The target is a T9SS type A sorting domain-containing protein from a Saprospiraceae bacterium.

Target sequence: MDIPVFIDKKANLVGYQFTLKYDPSRLEFEGVEAGLSNVNLDNLGLSRSNDGYISFSWNSNKNIEFTESEAIFTLKFSALSQGQVSNVLQLNSIITSALAFSTEAEDMDISLGFRNSKGVIESNSGLILYQNQPNPFSDFTTIGFELSQAAPATLTIYDLNSKVLFKSDLKAVKGYNSIEIANAQLGVTGVLFYQIDAAGFTATKRMIVIK

Starting minibinder: VTADDLHDAIELLRRLIFDDDASDDDFDDVYDYAMDLLDAADDDDDDDDPRYRFFKAMFALFLRVRRRRRRR

Co-folded model of the target and the binder:
Amino acid sequence: MDIPVFIDKKANLVGYQFTLKYDPSRLEFEGVEAGLSNVNLDNLGLSRSNDGYISFSWNSNKNIEFTESEAIFTLKFSALSQGQVSNVLQLNSIITSALAFSTEAEDMDISLGFRNSKGVIESNSGLILYQNQPNPFSDFTTIGFELSQAAPATLTIYDLNSKVLFKSDLKAVKGYNSIEIANAQLGVTGVLFYQIDAAGFTATKRMIVIK
Amino acid sequence: VTADDLHDAIELLRRLIFDDDASDDDFDDVYDYAMDLLDAADDDDDDDDPRYRFFKAMFALFLRVRRRRRRR
């Protein structure tokens, strides 16, 4: 299974870095193929691949022109179960911050693109759900998420028995969104799950409420 | 400080960051190299250079990894 990675707008880059998170029970990492950047296994940190984390860092002593229509590299995975790849892959900054370094004045974002059976390029996810901060929390926490487009979003918080404790609808914007949750709104302690549904995507994470 | 110097420094930092088996002595040697490079670049308006910004980002990550390994 080949998964091309794309920049989201034209740029002249000298380097980029990010963390790839995947579900190692659903996908097995097989390697990387160079694209506009000449990345190879030496550009990857694989020590946490059993936990589903791969770090990427690539740099050049030349300025490289990147376009949205050509992959910067291609990830090679074997699927261990059925499902949409975009549901099991995300970019984040956990190990290596997700940044691109350009000759323009501003650093740039990196997005994953997926080719479907028609060869149409899609971003890897329309939704990125972040771990709540603080976690664990006693008074309040902030839940952050990112969307590739503005859309209605629903936050659902539930316990281990799937009992819904909190549900809220909001008009989410393109880019970063956040929601503050107070302990008083939940009325329980222990392990809870929070879920965002937006733009046809769903993501879920765990949080811990303490007294 | 040249583009090749920064490129080489980023690669050296990356190699150590991604190497679980690197020793504290390896980290100390690379730390000294990176600090010498920072000192050499201090007065040249290198902050506008994207390779220098990348080098600093990698050095920050290197320092975090080095701190974590010393706690083991």

However plausible, the structures and binding effects below are computed, not measured.

## Mutant 1

The starting binder, our first working design, receives tyrosine in place of Glu11, proline in place of Leu61 and glutamine in place of Arg64. Predicted affinity is lower. The original residues have little or no target contact, and the mutant cannot be placed reliably. Proline may distort helix 3, though its effect is not isolated.

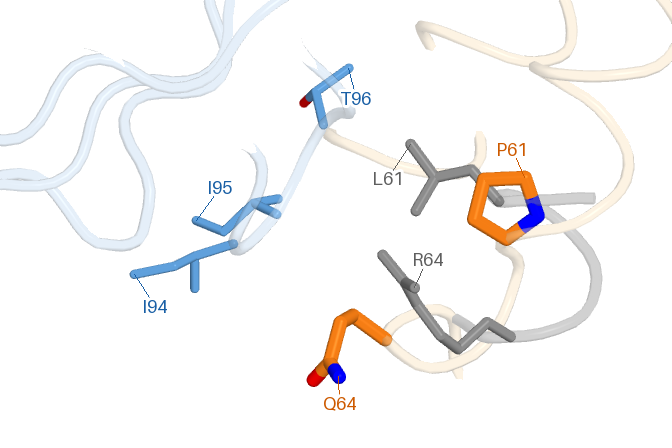
Pro61 and Gln64 overlaid on the earlier pose near target Ile95 and Thr96, with old side chains gray, new ones orange and target residues blue. These views use one predicted model apiece and draw its polar contacts as dashes; the discussion ignores those that don't recur across predictions.

## Mutant 2

With leucine in place of Ile10, glutamate in place of Pro50 and alanine in place of Phe54, predicted binding is much weaker. No dependable pose emerges. In the working design, Ile10 rests on target Asn59, Pro50 on target Val14 and Ser102, and Phe54 across target Gly15, Gln17, Trp58, Asn59 and Phe101. Losing that broad ring is a plausible cause.

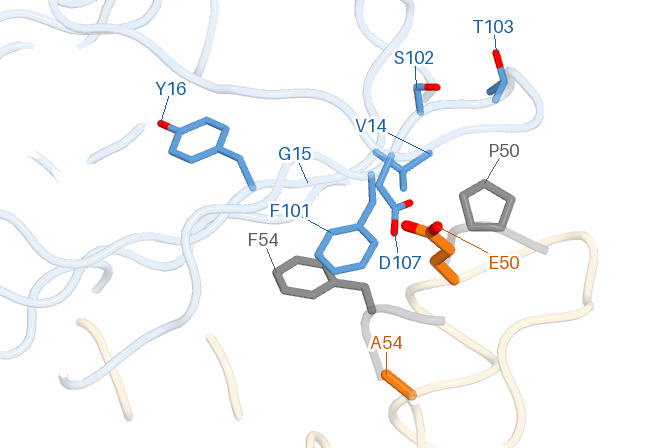
Ala54 and Glu50 overlaid on the earlier pose near target Val14, Gly15 and Phe101.

## Mutant 3

Helix 3 takes alanine in place of Pro50, valine in place of Ala57 and glutamine in place of Leu61. The predicted effect is positive. Ala50 meets target Phe101, while Val57 reaches both Leu99 and Phe101, a nonpolar patch that alanine only grazed. Gln61 hydrogen-bonds to target Thr96 and the Ile95 backbone, which leucine's side chain cannot do. Any of these may contribute, and this becomes the working design.

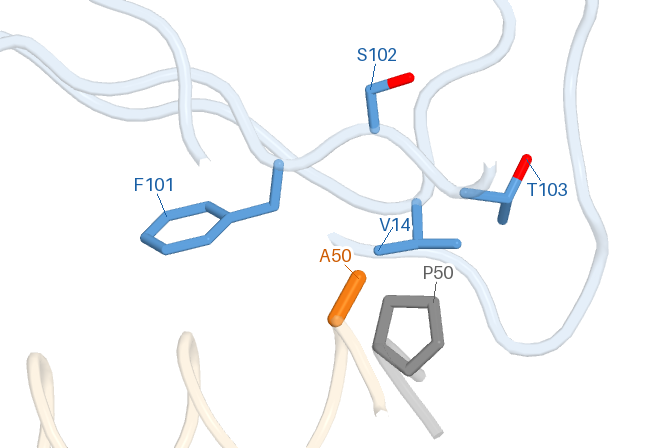
Alanine in place of Pro50, near target Val14, Phe101 and Ser102.

## Mutant 4

Putting glycine in place of Ala50 and arginine in place of Phe54 is computed to be unfavorable. Arg54 hydrogen-bonds to target Gln17 and Ser57 but gives up packing on Gly15 and Asn59, and Gly50 only brushes target Phe101. The new bonds apparently do not repay the lost packing, and glycine may also loosen the helix.

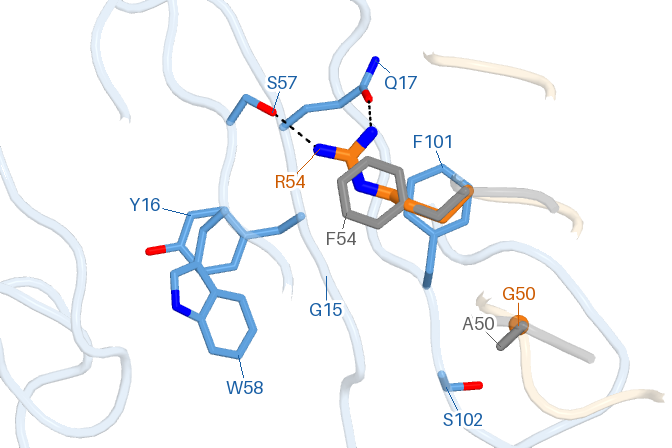
Arg54 and Gly50 near target Gln17, Ser57 and Phe101.

## Mutant 5

Next come serine in place of Glu11, tyrosine in place of Phe54 and glutamate in place of Gln61. Predicted affinity is essentially unchanged. Ser11 hydrogen-bonds to target Asn59, and Tyr54 keeps the ring's packing while bonding to target Gln17, Ser57 and the Tyr16 backbone. Glu61 loses both of glutamine's bonds, so gains and losses may cancel. The working design stays.

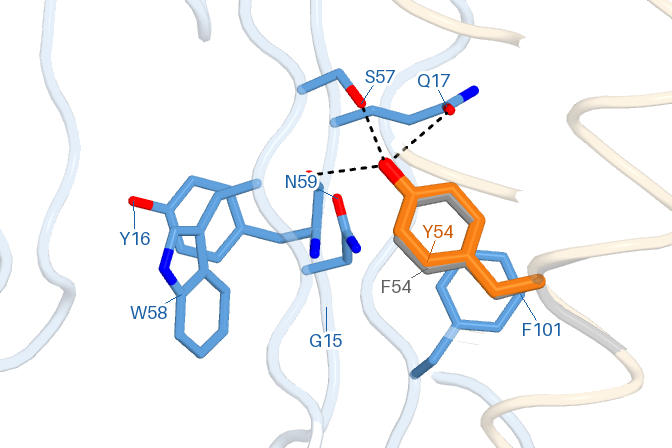
Tyrosine in place of Phe54 near target Tyr16, Gln17 and Ser57, with the old binder overlaid on the new pose.

## Mutant 6

This mutant has alanine in place of Ile10, alanine in place of Val57 and glutamine in place of Met58. Predicted binding is weaker. Gln58 gains a hydrogen bond to target Ser57, but Ala10 scarcely reaches target Asn59 and Ala57 lets go of target Leu99. Binder Arg14 also loses its bond to Asn59. The smaller side chains probably leave the interface underpacked.

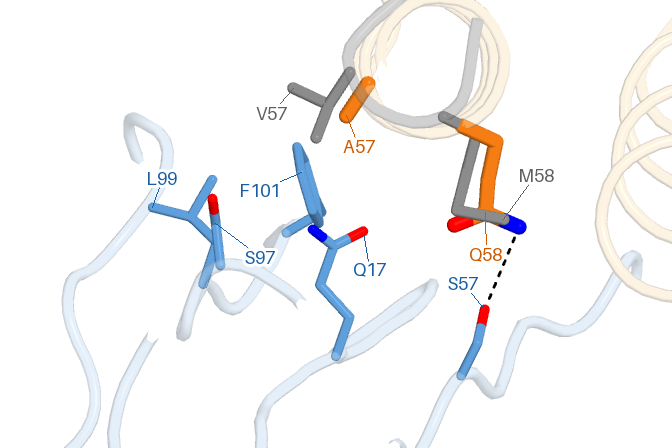
Ala57 and Gln58 near target Ser57, Leu99 and Phe101.

## Mutant 7

Serine in place of Asp20, leucine in place of Phe54 and glutamate in place of Arg71 have a neutral predicted effect. Binder positions 20 and 71 offer little contact before or after. Leu54 packs only against target Phe101, which suggests that a sizable nonpolar side chain can suffice without the ring's full footprint. None is kept.

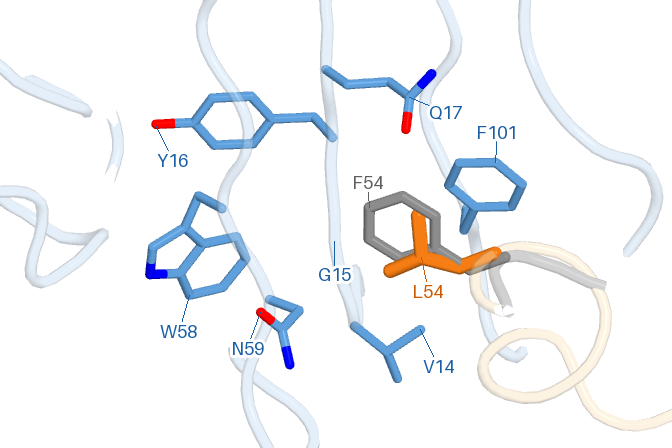
Leucine in place of Phe54, near target Gly15, Gln17 and Phe101.

## Mutant 8

With lysine in place of Arg14, leucine in place of Ala50 and glutamate in place of Arg53, predicted affinity is far lower. The mutant's pose is uncertain. Arg14 had hydrogen-bonded to target Asn59 and the Ser57 backbone, a span lysine may not match. Glu53 turns a salt bridge with target Asp107 into likely repulsion, and Leu50 could crowd target Phe101.

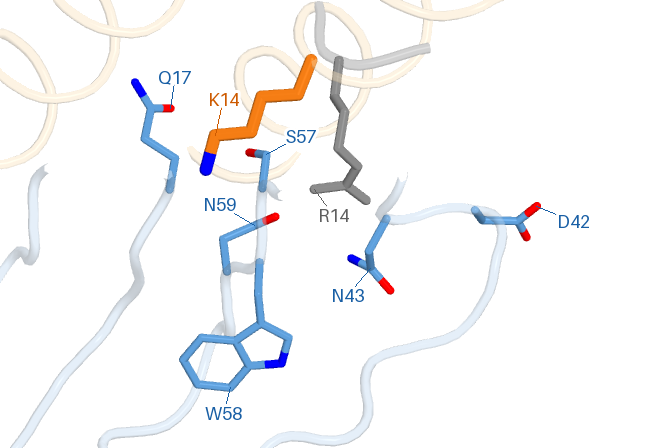
Lysine in place of Arg14, overlaid on the earlier pose near target Ser57 and Asn59.

## Mutant 9

The replacements are threonine in place of Glu11, alanine in place of Asp46 and asparagine in place of Arg71. Together they are computed to be favorable. Thr11 hydrogen-bonds to target Asn59, which glutamate hardly reached, while binder positions 46 and 71 remain off the interface. Binder Arg14 and Arg15 gain salt bridges to target Asp42, perhaps helped by removing a nearby negative charge. All three replacements enter the working design.

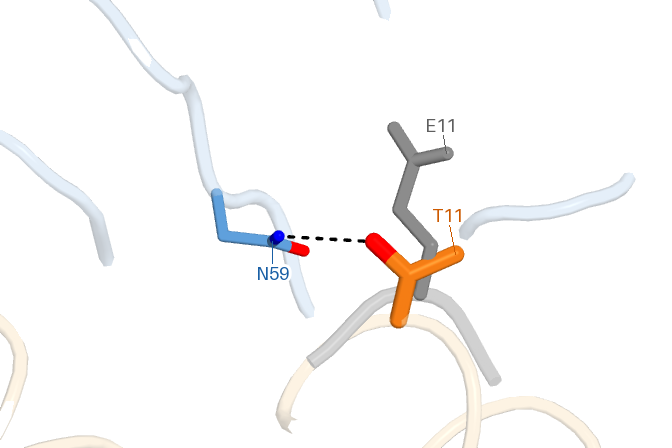
Threonine in place of Glu11, beside target Asn59.

## Mutant 10

Lysine in place of Arg15 and lysine in place of Arg67 leave predicted binding about the same. Neither lysine holds a target contact, and the bridges from binder positions 14 and 15 to target Asp42 both disappear. Those bridges therefore seem dispensable, and a doubtful explanation for the previous gain. The arginines stay.

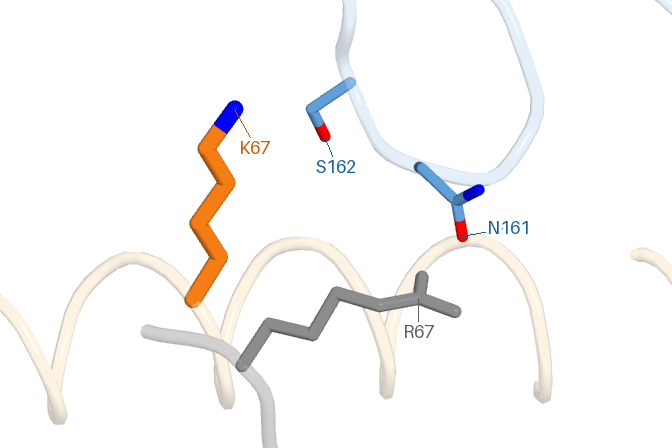
Lysine in place of Arg67, with target Asn161 and Ser162.

## Mutant 11

Here the binder carries asparagine in place of Arg51, leucine in place of Val57 and lysine in place of Met58. The predicted effect is strongly negative. No pose is trustworthy. Arg51 had lain against target Val14 and Asn61 and bonded to the backbone from Ser60 to Lys62, a reach asparagine lacks. Leu57 may also fit poorly, and these effects cannot be separated.

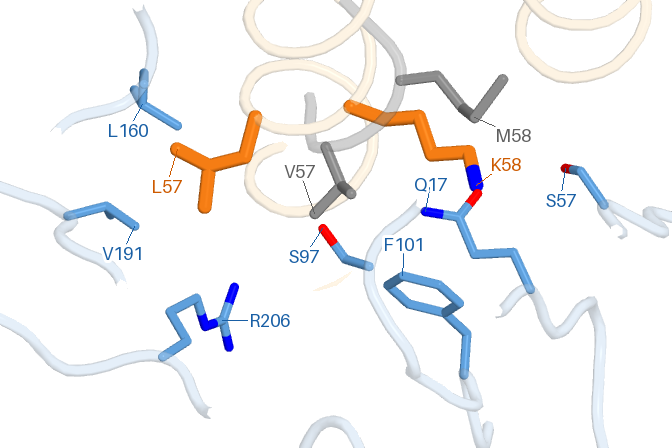
Leu57 and Lys58 overlaid on the earlier pose near target Gln17, Ser57 and Phe101.

## Mutant 12

With alanine in place of Leu16 and lysine in place of Met58, predicted binding is stronger. Binder position 16 makes no lasting target contact either way. Lys58 hydrogen-bonds to target Gln17 and Ser57, polar side chains that methionine only skimmed, making it the likelier contributor. This also points to Asn51 or Leu57 as the trouble in mutant 11. Both replacements join the working design.

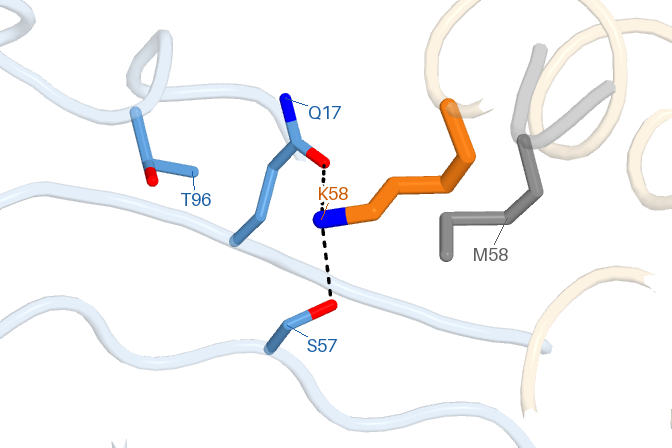
Lysine in place of Met58, near target Gln17 and Ser57.

## Mutant 13

Isoleucine in place of Asp47 and glutamine in place of Arg51 give much lower predicted affinity. The binder adopts a different pose, with Gln51 bonding to target Thr96 instead of lying against Val14 and Asn61. Neither residue at binder position 47 engages the target. Together with mutant 11, this suggests that Arg51 helps fix the binder's orientation.

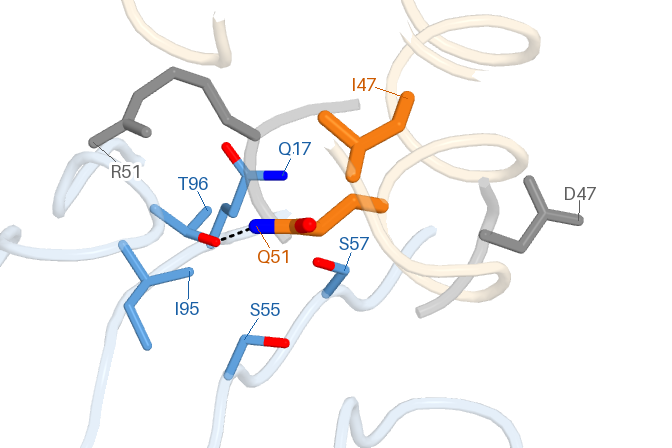
Gln51 and Ile47 with target Ile95 and Thr96, the old binder overlaid on the new pose.

## Mutant 14

For valine in place of Ala3 and threonine in place of Ser23, the predicted effect is negligible. Val3 packs against target Asn61, which alanine only brushed, and the binder's loop position 23 stays clear of the target. Extra packing at the start of helix 1 seems to add little, and neither is kept.

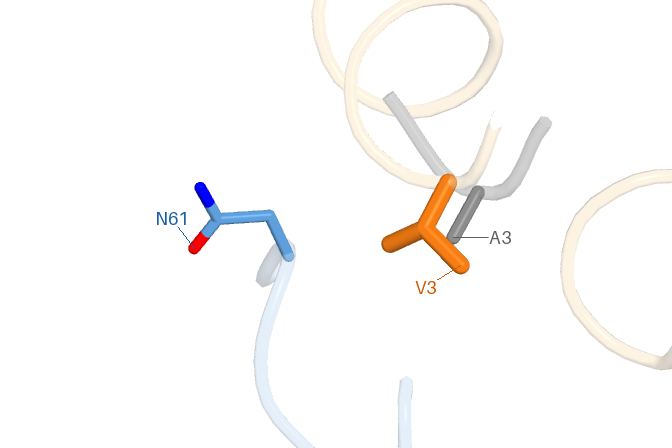
Valine in place of Ala3, beside target Asn61.

## Mutant 15

Phenylalanine in place of Tyr33, serine in place of Asp44 and arginine in place of Lys56 leave predicted affinity roughly level. None of these binder positions has a persistent target contact before or after. Binder Arg51 gains a bond to the backbone of target Asn61 without evident benefit, and the working design stands.

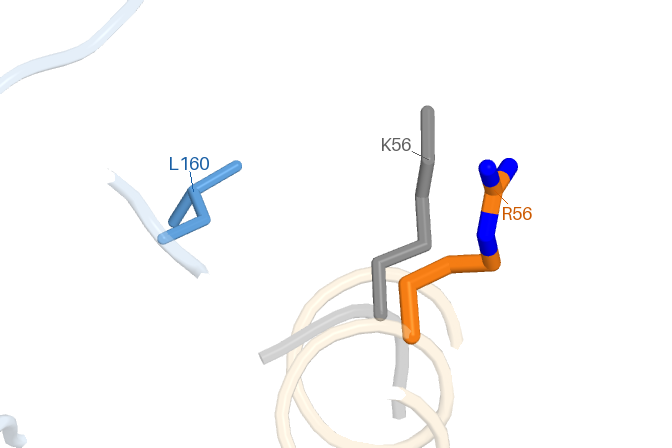
Arginine in place of Lys56, with target Leu160.

## What the predictions favor

The best design is mutant 12, which also carries the replacements from mutants 3 and 9. Its modelled interface is confident, and its predicted binding is much stronger than the starting binder's.

Final sequence: VTADDLHDAITLLRRAIFDDDASDDDFDDVYDYAMDLLDAADDDDADDDARYRFFKVKFAQFLRVRRRRRNR

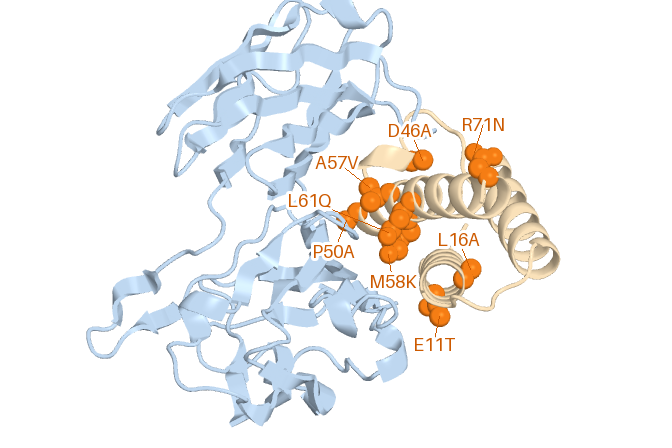
The final complex, with the target pale blue, the binder pale orange and side chains that differ from the start as orange spheres.

The predictions favor two helices laid across the target's strands, with most lessons inferred from grouped replacements. On helix 1, Ile10 supplies packing and Thr11 a short hydrogen-bonding side chain at target Asn59, while Arg14 spans target Asp42, Ser57 and Asn59. Binder His7 and Phe18, never varied, pack against target Asn59 to Asn61 and around Asn43 and Ser55, respectively.

On helix 3, the target's Leu99 and Phe101 patch favors nonpolar partners: small Ala50, compact Val57 and a bulky residue at 54, where tyrosine and leucine also appear tolerated. Polar surroundings favor long polar side chains: Arg51 at the target's Ser60 backbone, Arg53 opposite Asp107, Lys58 at Gln17 and Ser57, and Gln61 at Thr96.

The predictions argue against shortening Arg51, putting alanine or arginine at binder position 54, and trimming Ile10 and Val57 together. Proline within helix 3, lysine at 14 and an acid at 53 are also suspect. Added hydrogen bonds appear most useful when the existing packing is preserved.